Side-chain chemistry of a minibinder directed at a halobacterial DUF541 domain-containing protein

A surface that mixes nonpolar and charged side chains poses a chemical problem: a binder must cover the hydrocarbon without stripping water from charges it cannot compensate. The site examined here, formed by helices and loops of a DUF541 domain-containing protein from Halobacteria, was such a surface. All structures and binding changes described below were computed, and none was measured in the laboratory.

Target sequence: MYEIAADPRTNRLHLSFTGRMDRAEMETAADETVAAAERLRDGFDIVNDLSGFTPPSPEAAEPIKRAQAELKEMGVDRVVRVTDGETSQVVVNAFERRSQDVGYSGETADSVAEAERKLDEKEVAGYASA

Starting minibinder sequence: PSLKEKALEFLDALVPDKKKKDELKNIFLKAADDIEEEVKKIPNEEEAKKKKEEMVKIKAKLLYEDVKKKGGKRSEEEFTSLFMFAMLN

Co-folded model of the target and the binder:
């Protein structure tokens, strides 16, 4: 199960993945993620909630790799991944390795609220440096 | 990262109990070594990728049995999916 929402007001992409997803579901989610990001501006951030996510298909990484490459080209700035423990950490580690391959790194948070707070802190710091 | 590093990262994420993790470490490292040694012998990239996928699946089934003996609660299908996801990415 997945939910994808672009919020142009904050220039953020919100992703939520739960339960078992096969390759076909991951392909659909990847396509929708890229489509949603098209409504955002260069330098957008991502909150990726992977709590309870368990990929049921060993091939699920291919759609993830493709989406990450496209999001990099579209100008992703920060990514914060939300994890709830063991299963999410296996997935988070694989997401991080793939994003590093295409030239960006993510942060980790224990909740969506913490992820949002981290993104808010960077925006304030960036203005203060100007 | 190497296949050994991926195998240990997977084990660390999957089995937080230090004693159980330490007892499983060598068989995970050996599984990664076996895969790497066989894949390195294959010069064709597409053939090497197929061999890697085949061996990762075979090793997952073997490792699953040992993790289950240590109190692992996951089904074989779930364990295999996670292991393949971790090792092939």
């Amino acid at each position: 199960m997945y939910e994808i929402a672009a919020d142009p007001r904050t220039n953020r992409l919100h992703l939520s993945f739960t339960g078992r997803m096969d390759r076909a579901e991951m392909e659909t989610a990847a396509d929708e993620t890229v489509a949603a990001a098209e409504r955002l501006r260069d330098g957008f951030d991502i909150v990726n909630d992977l709590s309870g996510f368990t990929p049921p298909s060993p091939e699920a990484a291919e759609p993830i790799k493709r989406a990450q490459a496209e999001l990099k080209e579209m100008g992703v700035d920060r990514v914060v991944r939300v994890t709830d423990g063991e299963t999410s950490q296996v997935v988070v580690n694989a997401f991080e390795r793939r994003s590093q391959d295409v030239g960006y790194s993510g942060e980790t948070a224990d909740s969506v609220a913490e992820a949002e707070r981290k993104l808010d802190e960077k925006e304030v710091a960036g203005y203060a440096s100007a | 990262p190497s296949l050994k590093e991926k195998a240990l990262e997977f084990l660390d994420a999957l089995v937080p109990d230090k004693k159980k993790k330490d007892e499983l470490k060598n068989i995970f490292l050996k599984a990664a070594d076996d895969i790497e040694e066989e894949v390195k012998k294959i010069p064709n990239e597409e053939e090497a990728k197929k061999k890697k996928e085949e061996m990762v699946k075979i090793k997952a089934k073997l490792l699953y049995e040992d993790v289950k003996k240590k109190g692992g609660k996951r089904s074989e299908e779930e364990f295999t999916s996670l292991f393949m996801f971790a090792m092939l990415n």

The 89-residue starting binder could not be placed on the target with confidence. Each design was made from the current lead, initially this sequence, and compared with it. Edits always refer to binder residues.

Introducing Ala13Val + Ser81Asn raised predicted binding. A defined complex emerged, in which Val13, in the binder's first helix, rested against target Glu86 and Gln89, while Asn81, in the fourth helix, grazed target Arg20. Valine offers more nonpolar surface than alanine and may have helped seat the helix, but the edits were not tested apart. This design became the current lead.

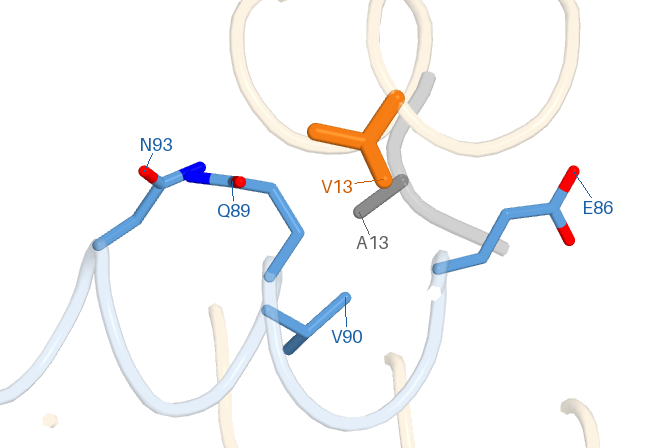
Ala13Val, with the old side chain in gray, the new one in orange, and target Glu86, Gln89, Val90 and Asn93 in blue. Throughout, dashed lines are the polar contacts of just the one model drawn; some don't hold up in repeat predictions, and the text doesn't count them.

With Pro1Met + Glu9Met in place, the binder was predicted to bind about equally well. The terminal methionine lay against target Arg97, as proline had. In the first helix, Met9 kept the glutamate's contact with target Asn93 but gave up its salt bridge to Arg97, suggesting that this charge pair was dispensable here. Neither edit was kept.

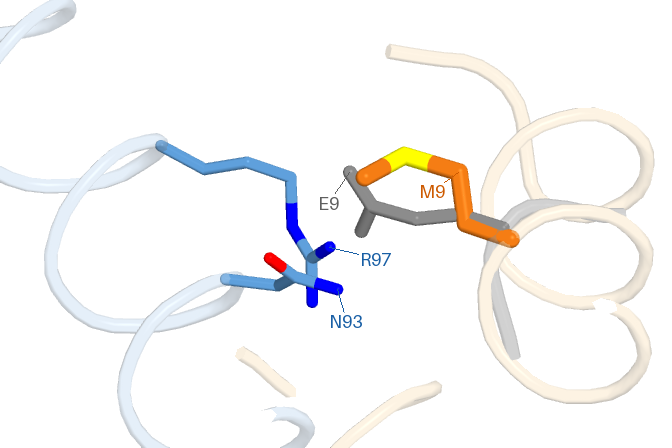
Glu9Met beside target Asn93 and Arg97.

Computationally, the binder carrying Met84Leu bound comparably to the current lead. This fourth-helix methionine had only brushed target Pro58, and leucine made no persistent contact, so there was apparently little to lose. The lead was unchanged.

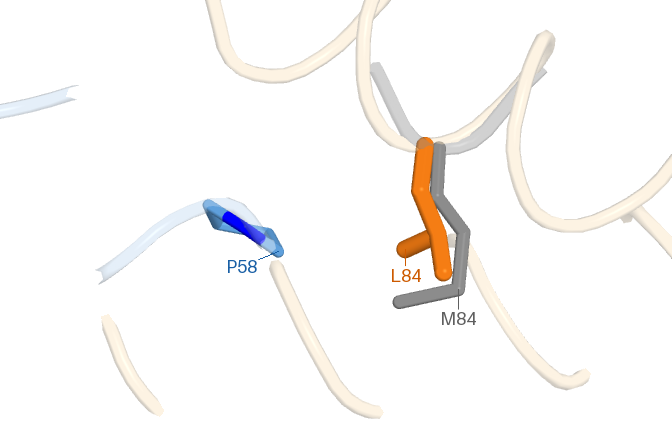
Met84Leu near target Pro58.

When Leu14Ile + Arg74Lys was introduced, modelled binding stayed about the same. Ile14, in the first helix, skimmed target Glu86 and Val90 just as leucine had, and binder Val13 gained contact with Val90. Lys74, in a loop, preserved the arginine's salt bridge to target Glu86. Both edits conserved the local chemistry, and neither was adopted.

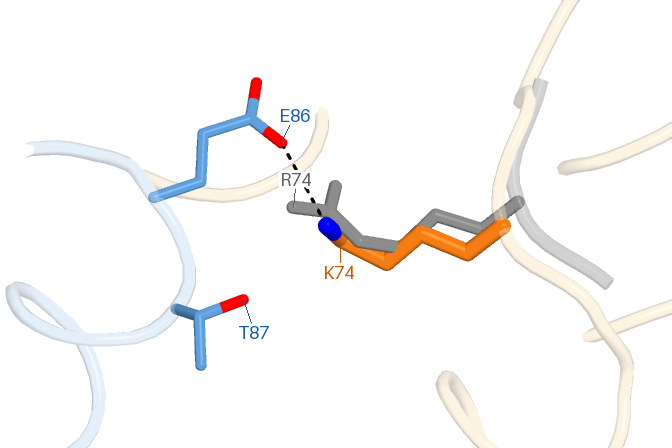
Arg74Lys with target Glu86 and Thr87.

Predicted affinity after Leu14Tyr + Phe85Tyr was reduced, and the complex could no longer be modelled reliably. Phe85, in the fourth helix, had nestled among target Pro55, Pro56, Val91 and Ala94, a nonpolar setting where a hydroxyl could be costly to bury. The larger ring at the peripheral position 14 might also have interfered. The pair was discarded.

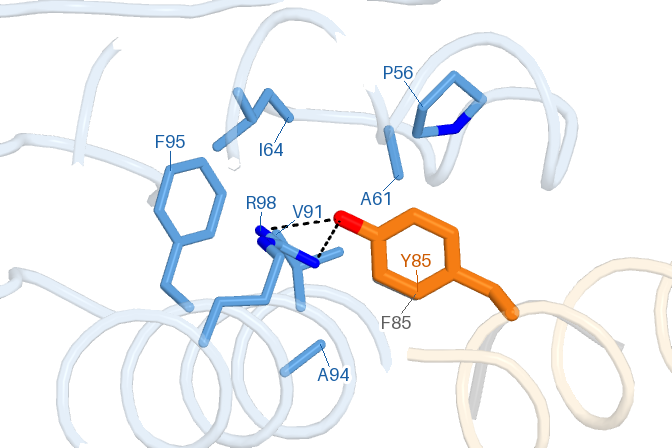
Phe85Tyr among target Pro56, Ala61, Ile64, Val91, Ala94, Phe95 and Arg98.

Introducing Glu9Ser + Ala86Gln lowered predicted binding sharply, leaving no dependable arrangement of the chains. In the lead, Glu9 had met target Asn93 and Arg97, and Ala86, in the binder's fourth helix, had formed a backbone hydrogen bond to Arg97. Serine may have been too short, or glutamine too bulky near that bond. Both were set aside.

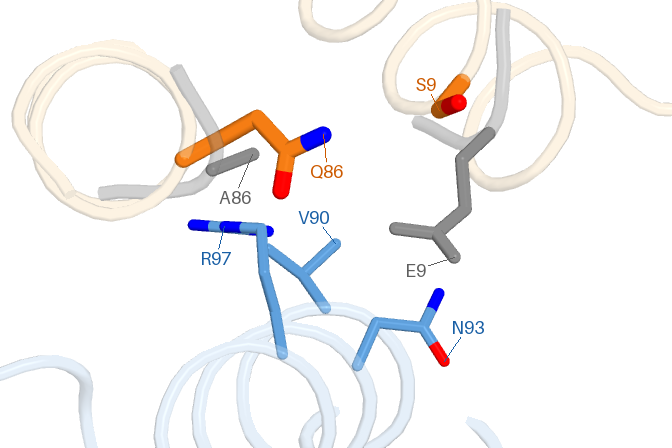
Glu9Ser + Ala86Gln with target Val90, Asn93 and Arg97.

With Leu82Phe in place, the expected binding was much the same. In the fourth helix, the ring retained leucine's contacts with target Pro55 and Thr87 and exchanged Val90 for Thr54, while binder Phe85 reached target Ala61. The position seemed to accommodate either hydrophobic side chain, and leucine was retained.

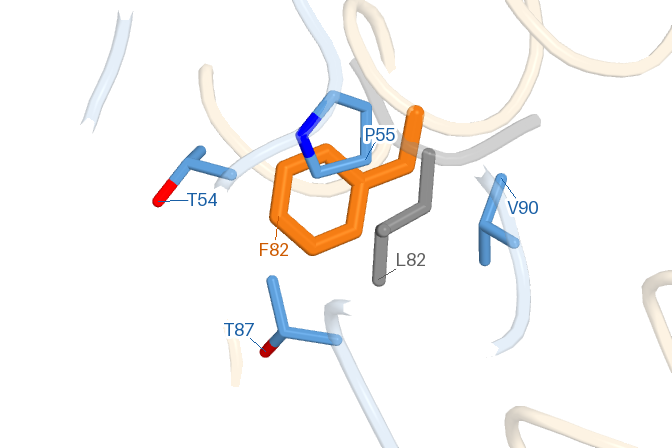
Leu82Phe against target Thr54, Pro55, Thr87 and Val90.

Computationally, the binder carrying Glu9Tyr + Lys49Leu bound far less favorably than the current lead, and its placement became uncertain. Lys49, in the third helix, had made only glancing contact with target Glu62. Since methionine had been tolerated at position 9, the rigid ring was a likelier problem than the lost charge, although Leu49 could not be excluded. The lead stood.

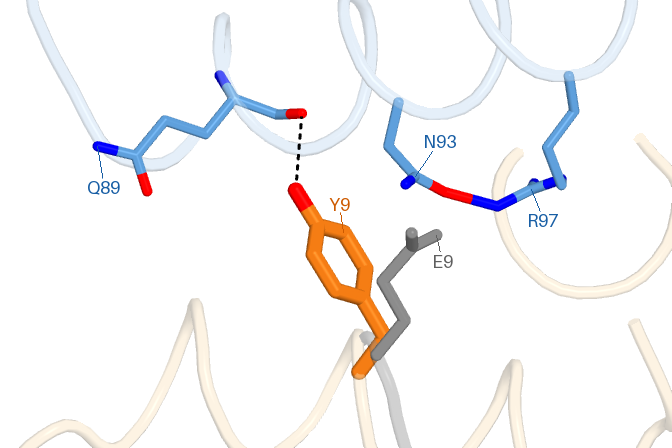
Glu9Tyr near target Gln89, Asn93 and Arg97.

When Val13Lys + Phe85Trp was introduced, predicted binding weakened greatly and no credible complex remained. Lysine put a long, charged chain where valine had fitted against target Glu86 and Gln89, and tryptophan enlarged the ring held by the target's Pro55 and Val91 patch. Either could have disturbed a close fit, and neither was kept.

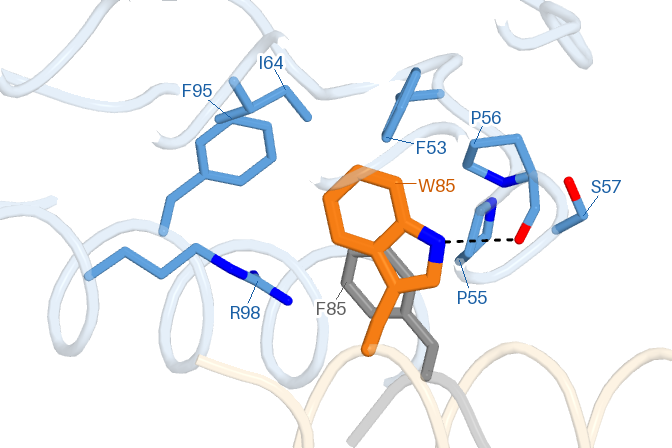
Phe85Trp amid target Phe53, Pro55, Pro56, Ser57, Ile64, Phe95 and Arg98.

Modelled affinity after Phe85Leu + Asn89Glu was reduced, again without a well-defined complex. Leucine offered less surface to the nonpolar patch, while glutamate replaced the binder's C-terminal asparagine, which had hydrogen-bonded to target Arg98. Any attraction between the new acid and that arginine was apparently insufficient. The pair was dropped.

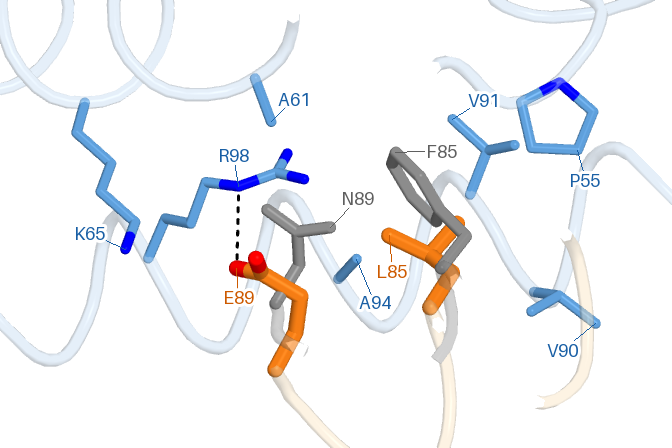
Phe85Leu + Asn89Glu with target Pro55, Ala61, Lys65, Val90, Val91, Ala94 and Arg98.

Introducing Asn89Phe raised predicted binding greatly. Where asparagine had offered only its hydrogen bond to target Arg98, the ring settled among target Ala61, Ile64, Lys65, Phe95 and Arg98, and a backbone hydrogen bond engaged that arginine. Binder Phe85 also gained contact with target Ala61, although binder Lys6 came near the like-charged Arg98. The ring probably filled a recess lined by nonpolar groups and the hydrocarbon stems of basic residues. This design became the current lead.

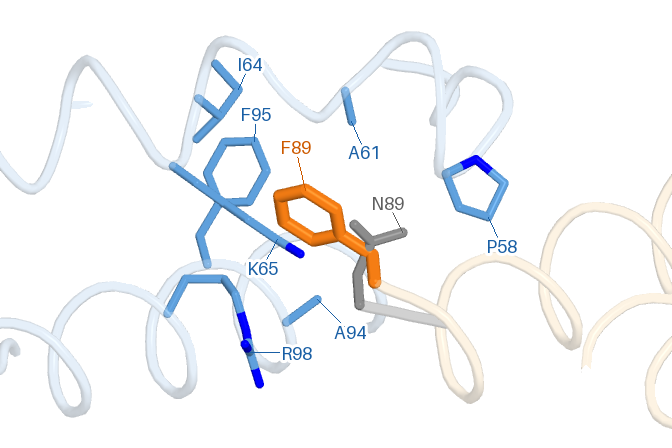
Asn89Phe among target Pro58, Ala61, Ile64, Lys65, Ala94, Phe95 and Arg98.

With Phe10Asp in place, the binder was predicted to bind about as well as before. In the first helix, aspartate kept the ring's contact with target Val90 and added a hydrogen bond to Asn93 and a salt bridge to Arg97. Binder Val13 and Leu14 closed on Val90 and Lys6 left the target's arginines, but Phe85 lost target Ala61. The cost of desolvating an acid may have offset the new bonds. Phe10 was retained.

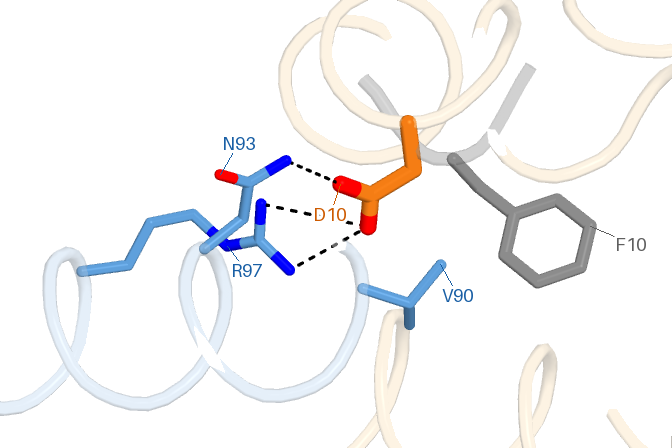
Phe10Asp with target Val90, Asn93 and Arg97.

Computationally, the binder carrying Arg74Ala + Ala86Glu bound much less favorably than the current lead. Ala74 lost the salt bridge to target Glu86, while the binder's new Glu86 paired with target Arg97 in place of the backbone hydrogen bond. Binder Val13, Leu82 and Phe85 also shed contacts with target Glu86, Thr87 and Ala61, respectively. The new charge pair evidently did not compensate, and the edits were rejected.

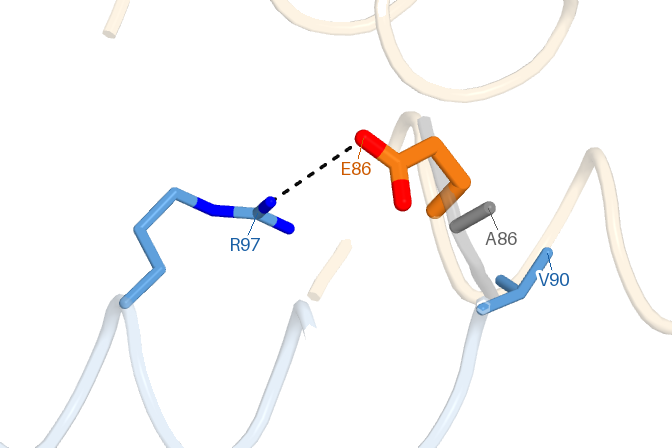
Ala86Glu with target Val90 and Arg97.

When Lys6Trp + Pro16His was introduced, modelled binding improved. Lys6, in the first helix, had sat near the positive charges of target Arg97 and Arg98; tryptophan kept the contact with Arg97 without that repulsion. In the following loop, His16 hydrogen-bonded to target Glu86, which proline had scarcely reached. Binder Phe89 gained a backbone hydrogen bond to target Lys65, while Pro1 left Arg97. Either edit could have contributed, and both were carried into the new lead.

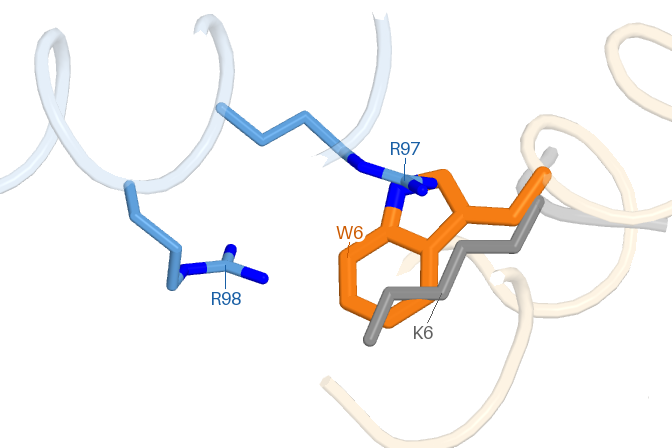
Lys6Trp beside target Arg97 and Arg98.

Predicted affinity after Phe10Tyr + Leu14Val was reduced. Tyr10 still lay against target Val90, but the shorter Val14 lost its slight touch there, even as binder Val13 gained one. The backbone bond from Phe89 to target Lys65 also disappeared. These small shifts did not clearly explain the decline, and the lead was unchanged.

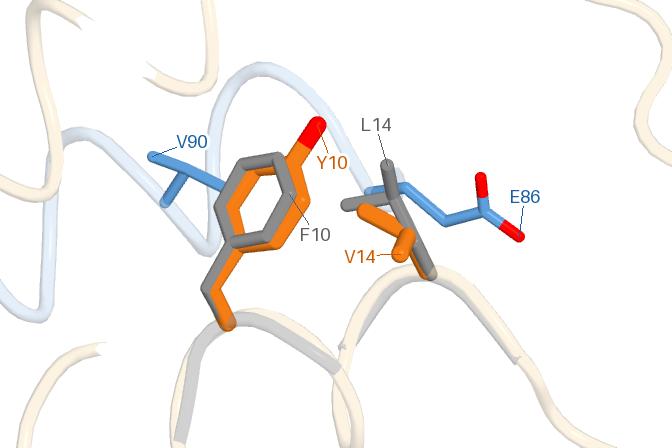
Phe10Tyr + Leu14Val with target Glu86 and Val90.

Introducing Glu9Gln + Phe85Tyr lowered predicted binding markedly. Gln9 stayed against target Asn93 and replaced the salt bridge to Arg97 with a hydrogen bond. Tyr85 remained in the nonpolar patch but lost target Pro58 and Ala61, and Phe89 lost its bond to target Lys65. The earlier tolerance of Met9 pointed toward the tyrosine, without isolating it. Neither edit was kept.

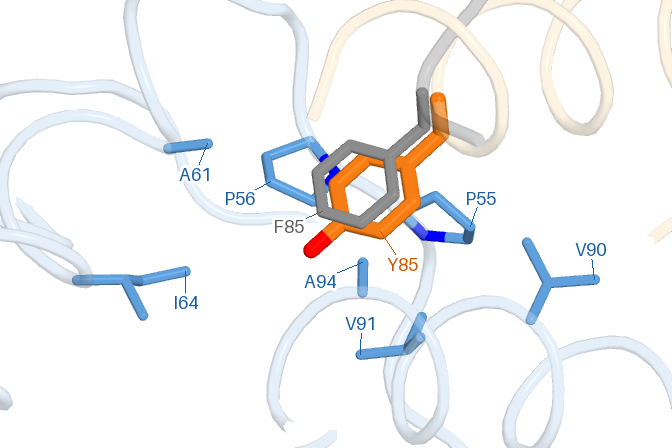
Phe85Tyr among target Pro55, Pro56, Ala61, Ile64, Val90, Val91 and Ala94.

With Arg74Ser in place, the binder was predicted to bind far worse. Arginine had both leaned on target Glu86 and formed a salt bridge with it, whereas serine made no lasting contact. Together with the lysine and alanine variants, this single edit implied a need for a long, positively charged side chain. Arg74 was retained.

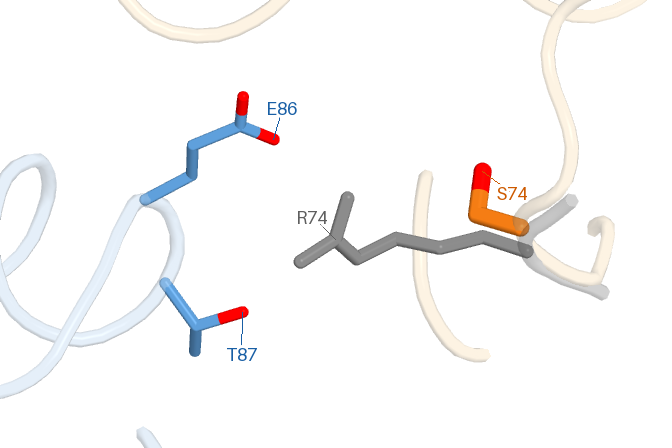
Arg74Ser with target Glu86 and Thr87.

Computationally, the binder carrying Thr80Val bound comparably to the current lead. Neither side chain at this fourth-helix position contacted the target consistently, which probably explained the indifference. Binder Arg74 lost some packing against target Glu86 but kept its salt bridge. The edit was not adopted.

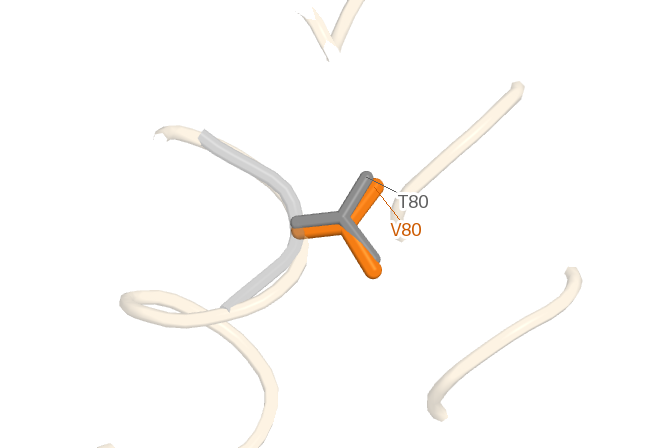
Thr80Val, with no target residue near enough to be drawn.

The best design overall therefore carried Lys6Trp + Ala13Val + Pro16His + Ser81Asn + Asn89Phe. It formed a confidently modelled interface and was predicted to bind far better than the starting sequence.

Final minibinder sequence: PSLKEWALEFLDVLVHDKKKKDELKNIFLKAADDIEEEVKKIPNEEEAKKKKEEMVKIKAKLLYEDVKKKGGKRSEEEFTNLFMFAMLF

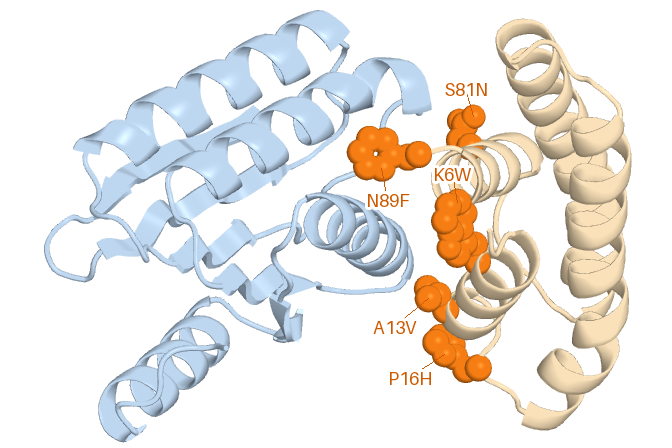
The final complex, with the target in pale blue, the binder in pale orange, and side chains differing from the start as orange spheres.

The predictions favored a pair of aromatic anchors and a salt bridge. Binder Phe89 filled the recess around target Ala61, Ile64 and Phe95, while Phe85 covered target Pro55, Pro56, Val91 and Ala94. Position 74 called for arginine or lysine opposite target Glu86. Supporting these were a compact Val13 and a hydrogen-bonding His16 near that same glutamate, an uncharged Trp6 against target Arg97, and a small Ala86 whose backbone engaged that arginine, although none of these was tested alone. Binder position 82 accepted leucine or phenylalanine, position 10 phenylalanine or aspartate, and position 9 glutamate or methionine, while the edits at 80 and 84 mattered little.

The predictions argued most directly against a short, neutral residue at binder position 74. Paired edits also cautioned against replacing Phe85, enlarging Ala86, or placing positive charge near target Arg97 and Arg98. New salt bridges to Arg97 brought no modelled gain in the designs that formed them; the clearest advance from a single edit came from filling nonpolar space with a phenyl ring.